Editing an antibody Fv against a Dabb family protein

An isoleucine on a loop just past a helix was the landmark of this site, followed by a glycine and a leucine and flanked by a second helix carrying proline and alanines. The target was a Dabb family protein from Oscillospiraceae, and the binder was an antibody Fv. Every structure and binding effect described here was computed, and none was measured.

Target sequence: MIRHIVMWKLTDEAKNSNLQGFVADLQSKFKALIGLVDGLMEIELGLTYEASDYPLVLCCKFTSKEALEGYQVHPAHLAIKDCIKKNTSARIAADYEA

Starting design: VH: QVQLQESGPGLVAPSQSLSITCTVSGFSLTSKNVNWVRQPPGKGLEWLGMINFQGDAYYNSALKSRLSISKDNSKSQVFLKMNSLHTDDTARYYCARVENGVMLYWGQGTTLTVSS VL: DIVLTQSPASLSASVGETVTITCRASGNAPNILAWYQQKQGKSPQLLVYYADKLADGVPSRFSGSGSGTQYSLKINSLQPDDFGSYYCQHIDFFTYTFGGGTKLEIK

Co-folded model of the target and the binder:
């Protein structure tokens, strides 16, 4: 199993607008990838409950490295990525075998 | 090999309920989504709904109040239920497995006639 | 919900001709547009996925194109086996939508 963890900094604009609505919309869109993206087993988006430089967090579980590669280029994920890019200023990621 | 097979009552009276079963083989319902699609005689395809491998069901908004999709993973079966049938519900009913966002594997379909 | 408007609704053409079928979406959605062929009395079969990728075993005379709200299926050098109905299908996350279909008949 492959774990894919991503954390983002939010832009000031994103923090000062309807942040809860933005996150809820993203959570719904990421959930829709279940069964749409082959080999994606679990996916969860959340905000940290305490202050963080990287408050937007995505946790994914894939059956294989190939499944993760397919997710990265999948049209549905790319559409979500464009929305995230407009509202974030930095990204860090970790991929590991578990 | 991946296979899906629909089975249903064939003929049902108006106002009654429909139950159609999709029996699958060659894959697990715990790893793949299944869609339901119907086709009235001489007409086009209409998406009815889907159940994802986690068991969440999603429906065509126009039909949502009358539809229920469920499954039994251990029996490799997906169920379509539709209430308050009309003659307009006469169609061939298909189940289909999604592969990377497209319906790659289809059953042969089963015909439902709604008639008094 | 995304509405797909497919045109033409029916089309007559001769063997060897090139035909184009169009599919217009009412709004933008992920680029997950598929084309299916359905021969009379048979289940639909996938031809094209992700707008422009051919499914395994589909002849190269079929091609898909488009993005956003405008998509086409092109069939070069029509063969007798190409008769049937063609459907586009789009996914907007949870919602699947079919076009109204195009019946392709030989002259």
């Amino acid at each position: 199993m492959i774990r894919h963890i991503v954390m983002w900094k939010l832009t000031d604009e994103a923090k000062n607008s309807n942040l809860q609505g933005f996150v809820a919309d993203l959570q719904s869109k990421f959930k829709a990838l279940i069964g749409l993206v082959d080999g994606l087993m679990e996916i969860e988006l959340g905000l940290t409950y305490e202050a963080s430089d990287y408050p937007l967090v995505l946790c994914c579980k894939f059956t294989s490295k190939e499944a993760l590669e397919g997710y990265q280029v999948h049209p549905a994920h790319l559409a979500i990525k464009d929305c995230i890019k407009k509202n974030t200023s930095a990204r860090i990621a970790a991929d590991y075998e578990a | 090999q991946v296979q899906l097979q629909e089975s249903g009552p064939g003929l049902v009276a108006p106002s009654q309920s429909l139950s159609i079963t999709c029996t699958v083989s060659g894959f697990s319902l715990t790893s793949k989504n299944v869609n339901w699609v119907r086709q009235p005689p001489g007409k086009g395809l209409e998406w009815l709904g889907m159940i994802n491998f986690q068991g969440d069901a999603y429906y065509n908004s126009a039909l949502k109040s009358r539809l229920s999709i469920s499954k039994d993973n251990s029996k490799s079966q997906v169920f379509l239920k539709m209430n308050s049938l009309h003659t307009d519900d006469t169609a061939r009913y298909y189940c289909a497995r999604v592969e990377n966002g497209v319906m790659l594997y289809w059953g042969q379909g089963t015909t439902l006639t709604v008639s008094s | 919900d995304i509405v797909l408007t497919q045109s033409p609704a029916s089309l007559s053409a001769s063997v060897g001709e090139t035909v184009t079928i169009t599919c217009r979406a009412s709004g933008n959605a992920p680029n997950i547009l598929a084309w299916y062929q359905q021969k009379q009395g048979k289940s639909p079969q996938l031809l094209v996925y992700y707008a422009d990728k051919l499914a395994d075993g589909v002849p190269s005379r079929f091609s898909g194109s488009g993005s956003g709200t405008q998509y086409s299926l092109k069939i070069n050098s029509l063969q007798p086996d190409d008769f049937g109905s063609y459907y586009c299908q789009h996914i907007d996350f949870f919602t699947y939508t079919f076009g109204g279909g195009t019946k392709l008949e030989i002259k």

Binder residues carry H: for the heavy chain or L: for the light chain, and target residues have no prefix. Numbering is sequential along each chain and follows no antibody scheme.

In the starting model, CDR-H1 and CDR-H2 gathered around I34 and G35, while CDR-H3 hydrogen-bonded to L36 and D38. Salt bridges joined H:K32 to D38 and H:D56 to K31. The light chain covered the helical surfaces around A32 and A76. Each round edited the best design so far, called the incumbent.

Round 1 combined L:F93L and L:Y96D in CDR-L3, and predicted binding was greatly reduced. L:F93 had rested against K29, A32 and I80, while L:Y96 had only grazed L36. The edited Fv could not be placed reliably on the target. Losing a ring or bringing a carboxylate near a leucine could each have been costly, but the two effects could not be separated.

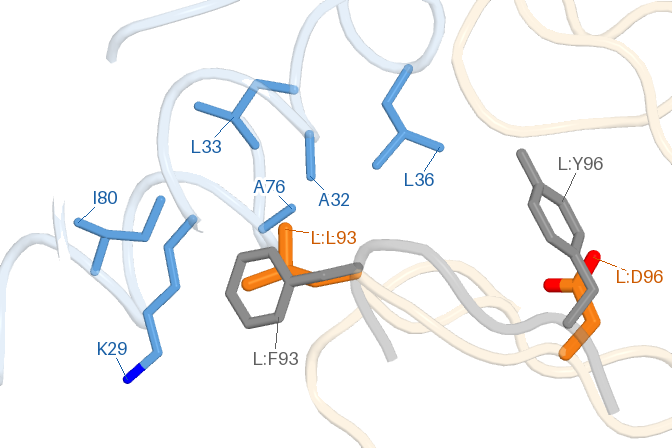
L:F93L and L:Y96D near K29, A32, L36 and I80, with old side chains in gray, new ones in orange and target residues in blue. Dashes in these pictures mark polar contacts in a single prediction; the description keeps to bonds found in a majority of the models.

Round 2 tried H:N100Y in CDR-H3, and computed binding went down sharply. The asparagine had lain against D38 and made hydrogen bonds with it. With tyrosine, no dependable binding arrangement emerged, possibly because a bulky ring did not fit where the small amide had. The starting design remained the incumbent.

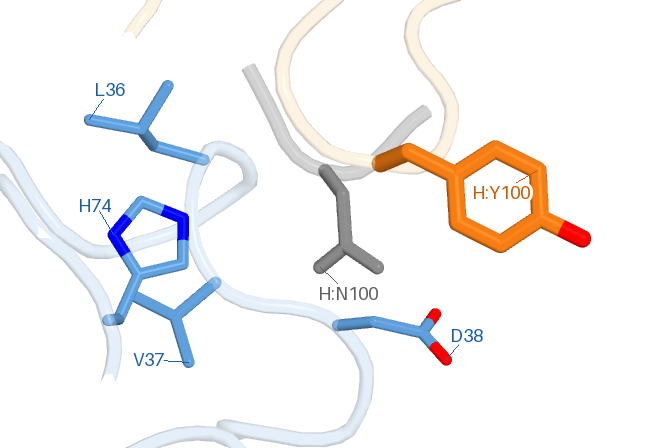
H:N100Y beside target residues L36, V37, D38 and H74.

Round 3 made L:D92Y in CDR-L3, and predicted affinity rose. The aspartate had held no consistent contact, whereas the tyrosine just reached K29. L:P30 also gained a contact with P75 as L:Y50 lost one. So light a touch hardly explained the gain, which may have come from removing a charge or adjusting the loop. This design became the incumbent.

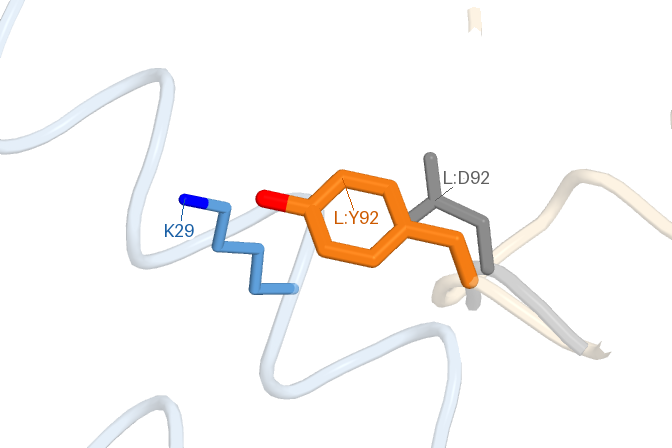
L:D92Y with target residue K29.

Round 4 introduced L:N31P in CDR-L1 and gave a predicted loss. Proline sat more fully against P75 than asparagine had, but both L:P30 and L:F93 lost contact with A76. A second consecutive proline probably restricted the loop, improving one local contact at the expense of others.

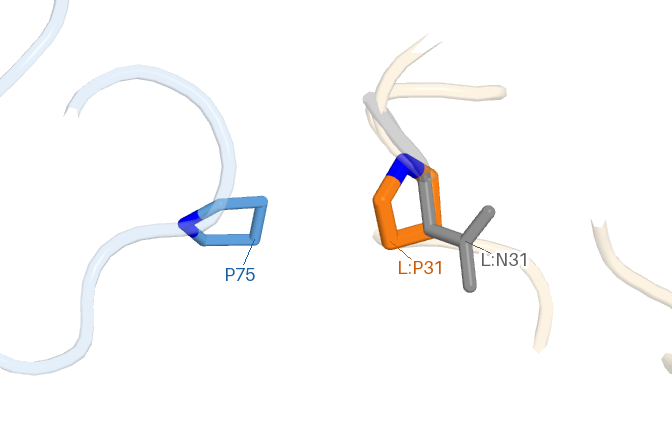
L:N31P with target residue P75.

Round 5 paired H:F53I in CDR-H2 with L:N31G, and the result was inferior by the score. Isoleucine kept the phenylalanine's contact with I34 but exchanged G35 for M41. Glycine, like asparagine, only brushed P75. Around it, L:P30 lost P75 and A76, L:I32 shifted from P75 to H74, and L:Y50 regained P75. With both patches altered, neither edit could be blamed alone.

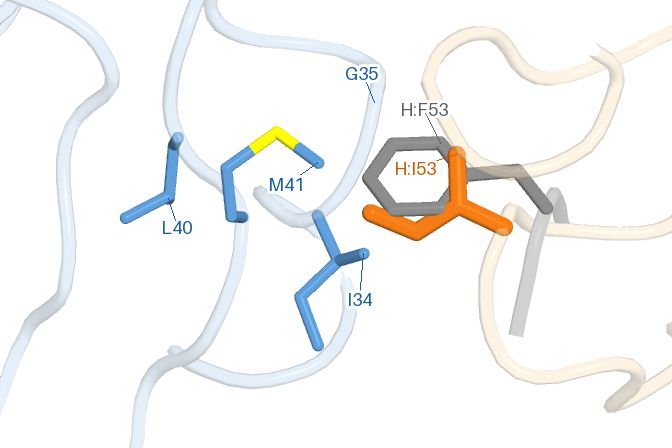
H:F53I among target residues I34, G35, L40 and M41.

In round 6, H:N33H in CDR-H1 made predicted affinity fall steeply. Histidine preserved the asparagine's hydrogen bond to the I34 backbone and its contact with G35, and added packing on I34. H:N100 gained a hydrogen bond to the D38 backbone, but H:F53 lost G35 and L:P30 lost A76. The ring may have crowded its neighbours, although the contacts did not account for so large a loss.

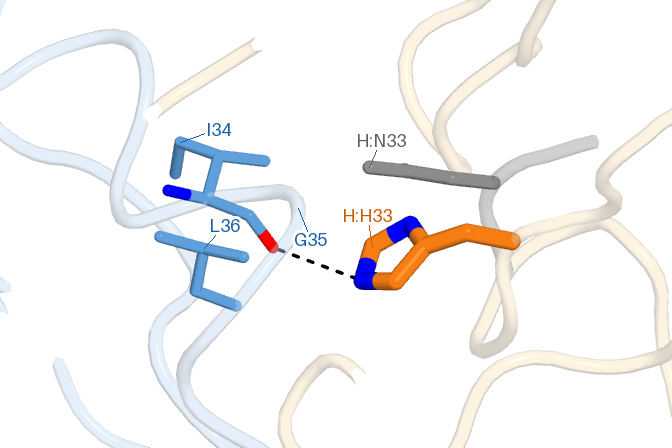
H:N33H next to target residues I34, G35 and L36.

Round 7 tested L:F93M, which brought a large predicted loss. In the incumbent, the phenylalanine spanned K29, A32, A76 and I80, linking the two helices. Methionine left the complex without a trustworthy model. A flexible hydrophobic chain apparently could not stand in for the broad, rigid ring.

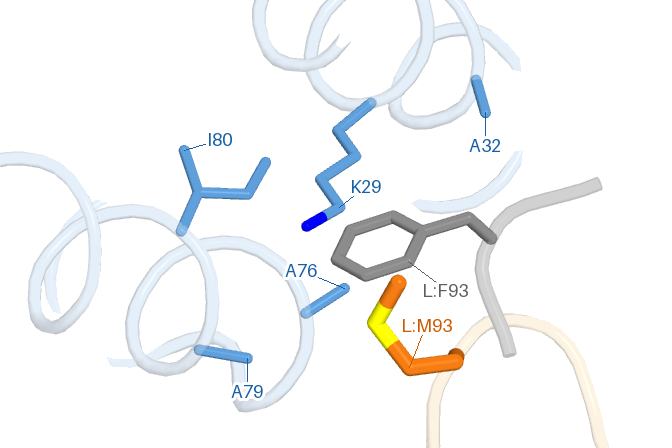
L:F93M with target residues K29, A32, A76, A79 and I80.

Round 8 made L:F93G, and computed binding dropped far below that of the incumbent. The packing across both helices shrank to a faint contact with A32, and the adjacent L:F94 came away from S28. Removing the side chain probably left nonpolar surface uncovered and loosened CDR-L3.

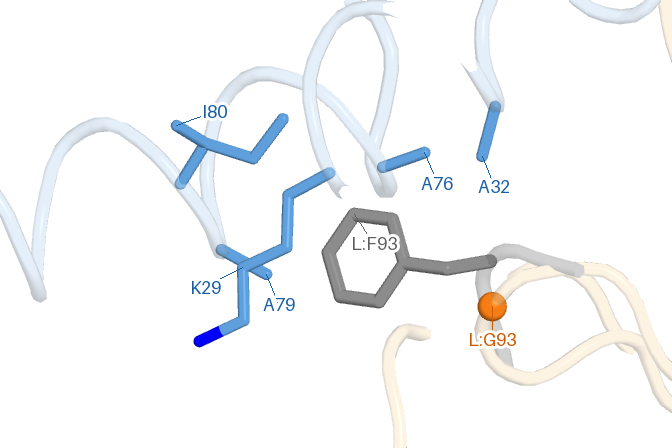
L:F93G amid target residues K29, A32, A76, A79 and I80.

Round 9 put L:P30V into CDR-L1, and predicted binding was reduced. Proline had lain against P75 and A76, while valine found no lasting contact. L:N31 picked up A76 and L:Y50 picked up P75, but L:I32 lost P75. The proline ring seemed to hold the loop in a shape suited to this helix. The incumbent still carried only L:D92Y.

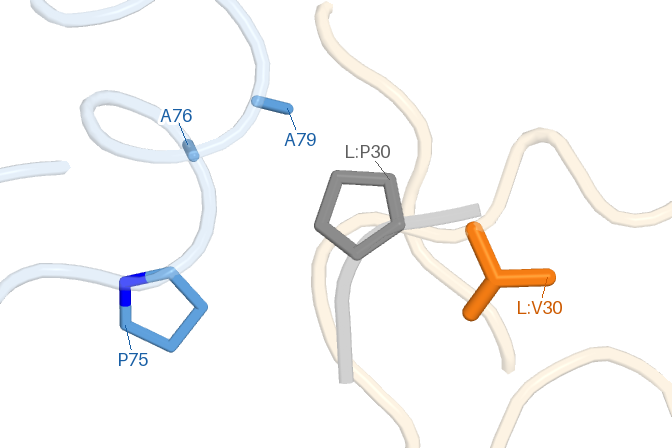
L:P30V near target residues P75, A76 and A79.

Round 10 joined H:N100E to L:Y50N in CDR-L2 and was far inferior by the score. By then H:N100 made only marginal contact with D38, while L:Y50 leaned on H74 and hydrogen-bonded to it. The variant had no reliable placement. Repulsion between glutamate and D38 was plausible, as was an asparagine too short to reach H74, but neither was tested alone.

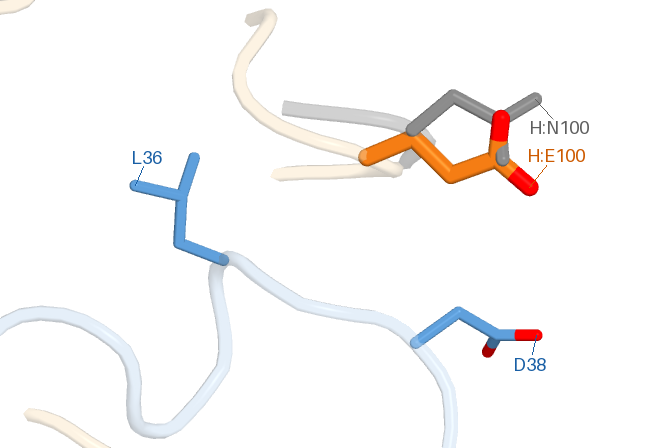
H:N100E beside target residues L36 and D38.

With L:F94G in CDR-L3, round 11 improved predicted binding. The phenylalanine had covered S28, K31 and A32, and glycine kept only a glancing contact with A32. However, H:D56 now packed against K31, and H:E99 no longer sat close to the like-charged D38, although L:I32 lost P75. Removing the ring may have let the Fv settle into a better electrostatic arrangement. The edit was carried forward with L:D92Y.

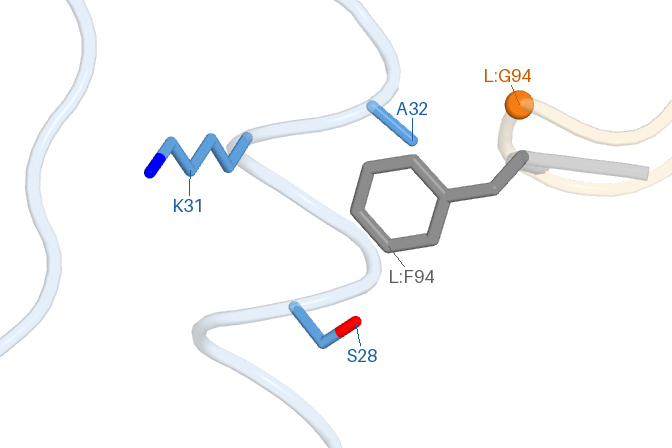
L:F94G with target residues S28, K31 and A32.

Round 12 combined H:K32R in CDR-H1 with L:I91W in CDR-L3, and computed binding went up. H:K32 no longer had a stable target contact, and arginine made none either. L:I91 had scarcely reached L36, whereas tryptophan spread across A32, L36 and A76. L:P30 moved from P75 to A79, and L:I32 recovered P75. The contacts suggested that the indole filled nonpolar space between the helices, but no variant isolated its contribution. Both edits entered the incumbent.

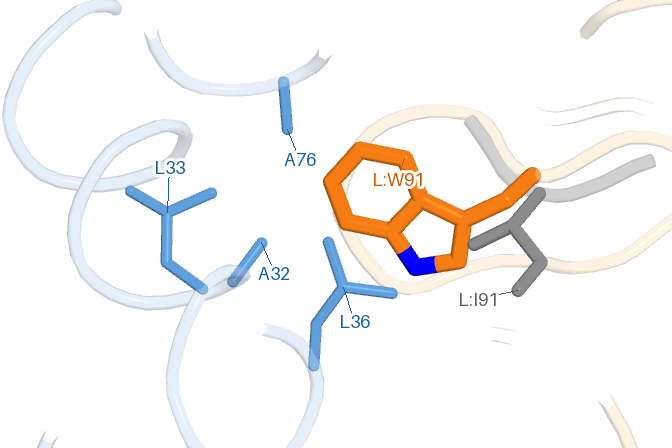
L:I91W among target residues A32, L33, L36 and A76.

Round 13 tried H:N52Y in CDR-H2, and predicted affinity fell a long way. Tyrosine touched I34 just as asparagine had, but H:Q54 lost I34 and L:I32 lost P75. The larger side chain probably disturbed the close grouping of CDR-H2 around the target's isoleucine.

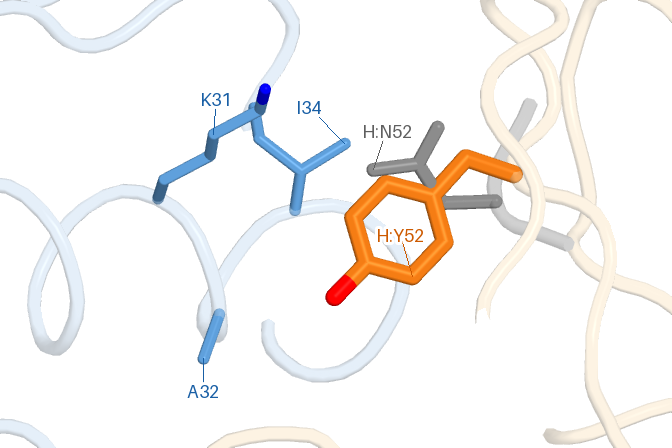
H:N52Y near target residues K31, A32 and I34.

Round 14 made H:V98T in CDR-H3 and left predicted binding essentially unchanged. Both side chains merely skimmed G35, and no other contact changed. Their similar branched shapes likely made the added hydroxyl unimportant at this marginal position. The incumbent kept its valine.

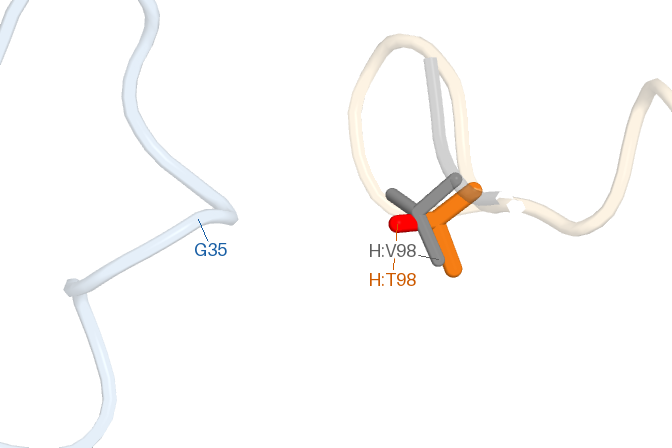
H:V98T with target residue G35.

Round 15 returned to L:F93G, now alongside L:W91 and L:G94, and computed binding went down. Packing on K29 and I80 gave way to a slight touch on A32. L:P30 slid from A79 back to P75, and L:I32 gained H74. The loss was milder than in round 8, perhaps because L:W91 now covered A32 and A76, leaving less of the interface dependent on the phenylalanine.

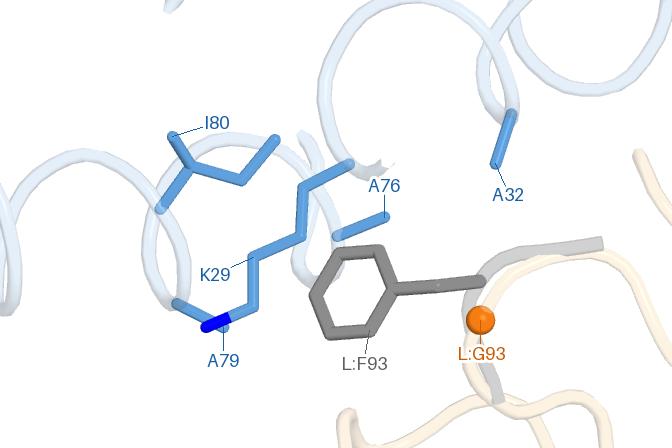
L:F93G shown against target residues K29, A32, A76, A79 and I80.

Round 16 introduced H:N33D, and the predicted loss was large. Aspartate stayed against G35 but lost the hydrogen bond to the I34 backbone. H:N52 also lost its packing on I34, as did H:D56 on K31. Aspartate matches asparagine in size, but its charged side chain cannot donate a hydrogen bond. Together with the histidine result, this suggested that the position needed both a donor and a compact shape.

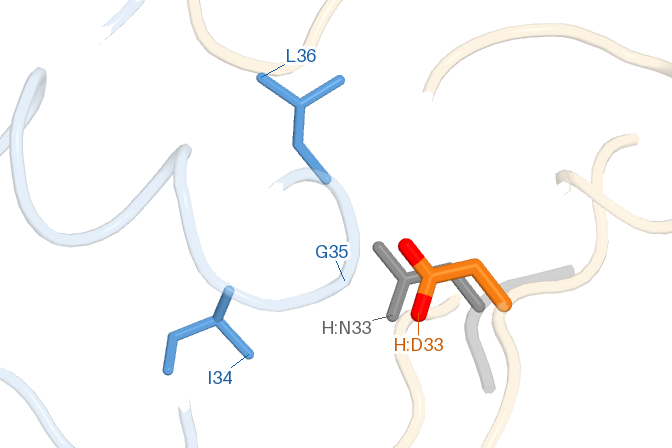
H:N33D next to target residues I34, G35 and L36.

Round 17 tested H:Y58D in CDR-H2, and predicted binding was reduced. Tyrosine had lightly touched K31 and A32, while aspartate held no regular contact, even with the oppositely charged K31. The ring may have sheltered the edge of the interface or supported nearby loops. The edit was not kept.

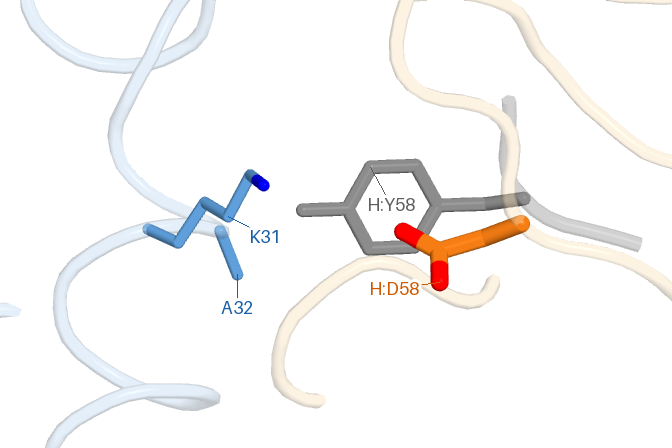
H:Y58D near target residues K31 and A32.

The best design overall was the incumbent from round 12, carrying H:K32R, L:I91W, L:D92Y and L:F94G. It was far superior to the start by the score, and its interface was predicted with confidence.

Final design: VH: QVQLQESGPGLVAPSQSLSITCTVSGFSLTSRNVNWVRQPPGKGLEWLGMINFQGDAYYNSALKSRLSISKDNSKSQVFLKMNSLHTDDTARYYCARVENGVMLYWGQGTTLTVSS VL: DIVLTQSPASLSASVGETVTITCRASGNAPNILAWYQQKQGKSPQLLVYYADKLADGVPSRFSGSGSGTQYSLKINSLQPDDFGSYYCQHWYFGTYTFGGGTKLEIK

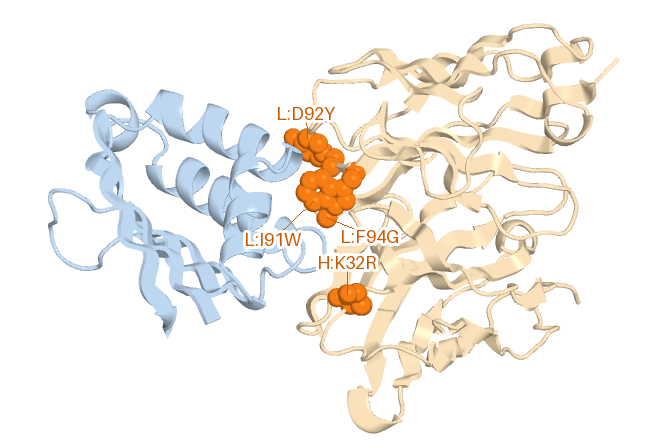
The whole final complex, with the target in pale blue, the binder in pale orange and the side chains that differ from the start as orange spheres.

Taken together, the predictions favored a binder that held two patches. At the I34 and G35 loop, they favored compact amides at H:N33, which hydrogen-bonded to the target backbone, and at H:N52, which lay against I34. H:F53 and H:Q54 completed that cluster, with H:Q54 also bonding to the M41 backbone and H:D56 forming a salt bridge with K31. Across the helices, the favored design used rings: L:F93 on K29 and I80, L:P30 on A76 and A79, and L:W91, tested only together with H:K32R, on A32, L36 and A76. L:I32 covered P75 and A76, and L:Y50 hydrogen-bonded to H74. At the edges, the models preferred tyrosine to aspartate at L:92 and H:58, and glycine to phenylalanine at L:94, so more contact was not always better.

The predictions argued against a larger or negatively charged residue at H:33, a bulky ring at H:52 or H:100, and any of the tested nonaromatic replacements at L:93. In CDR-L1, they favored keeping the proline at L:30 and avoiding a second one beside it.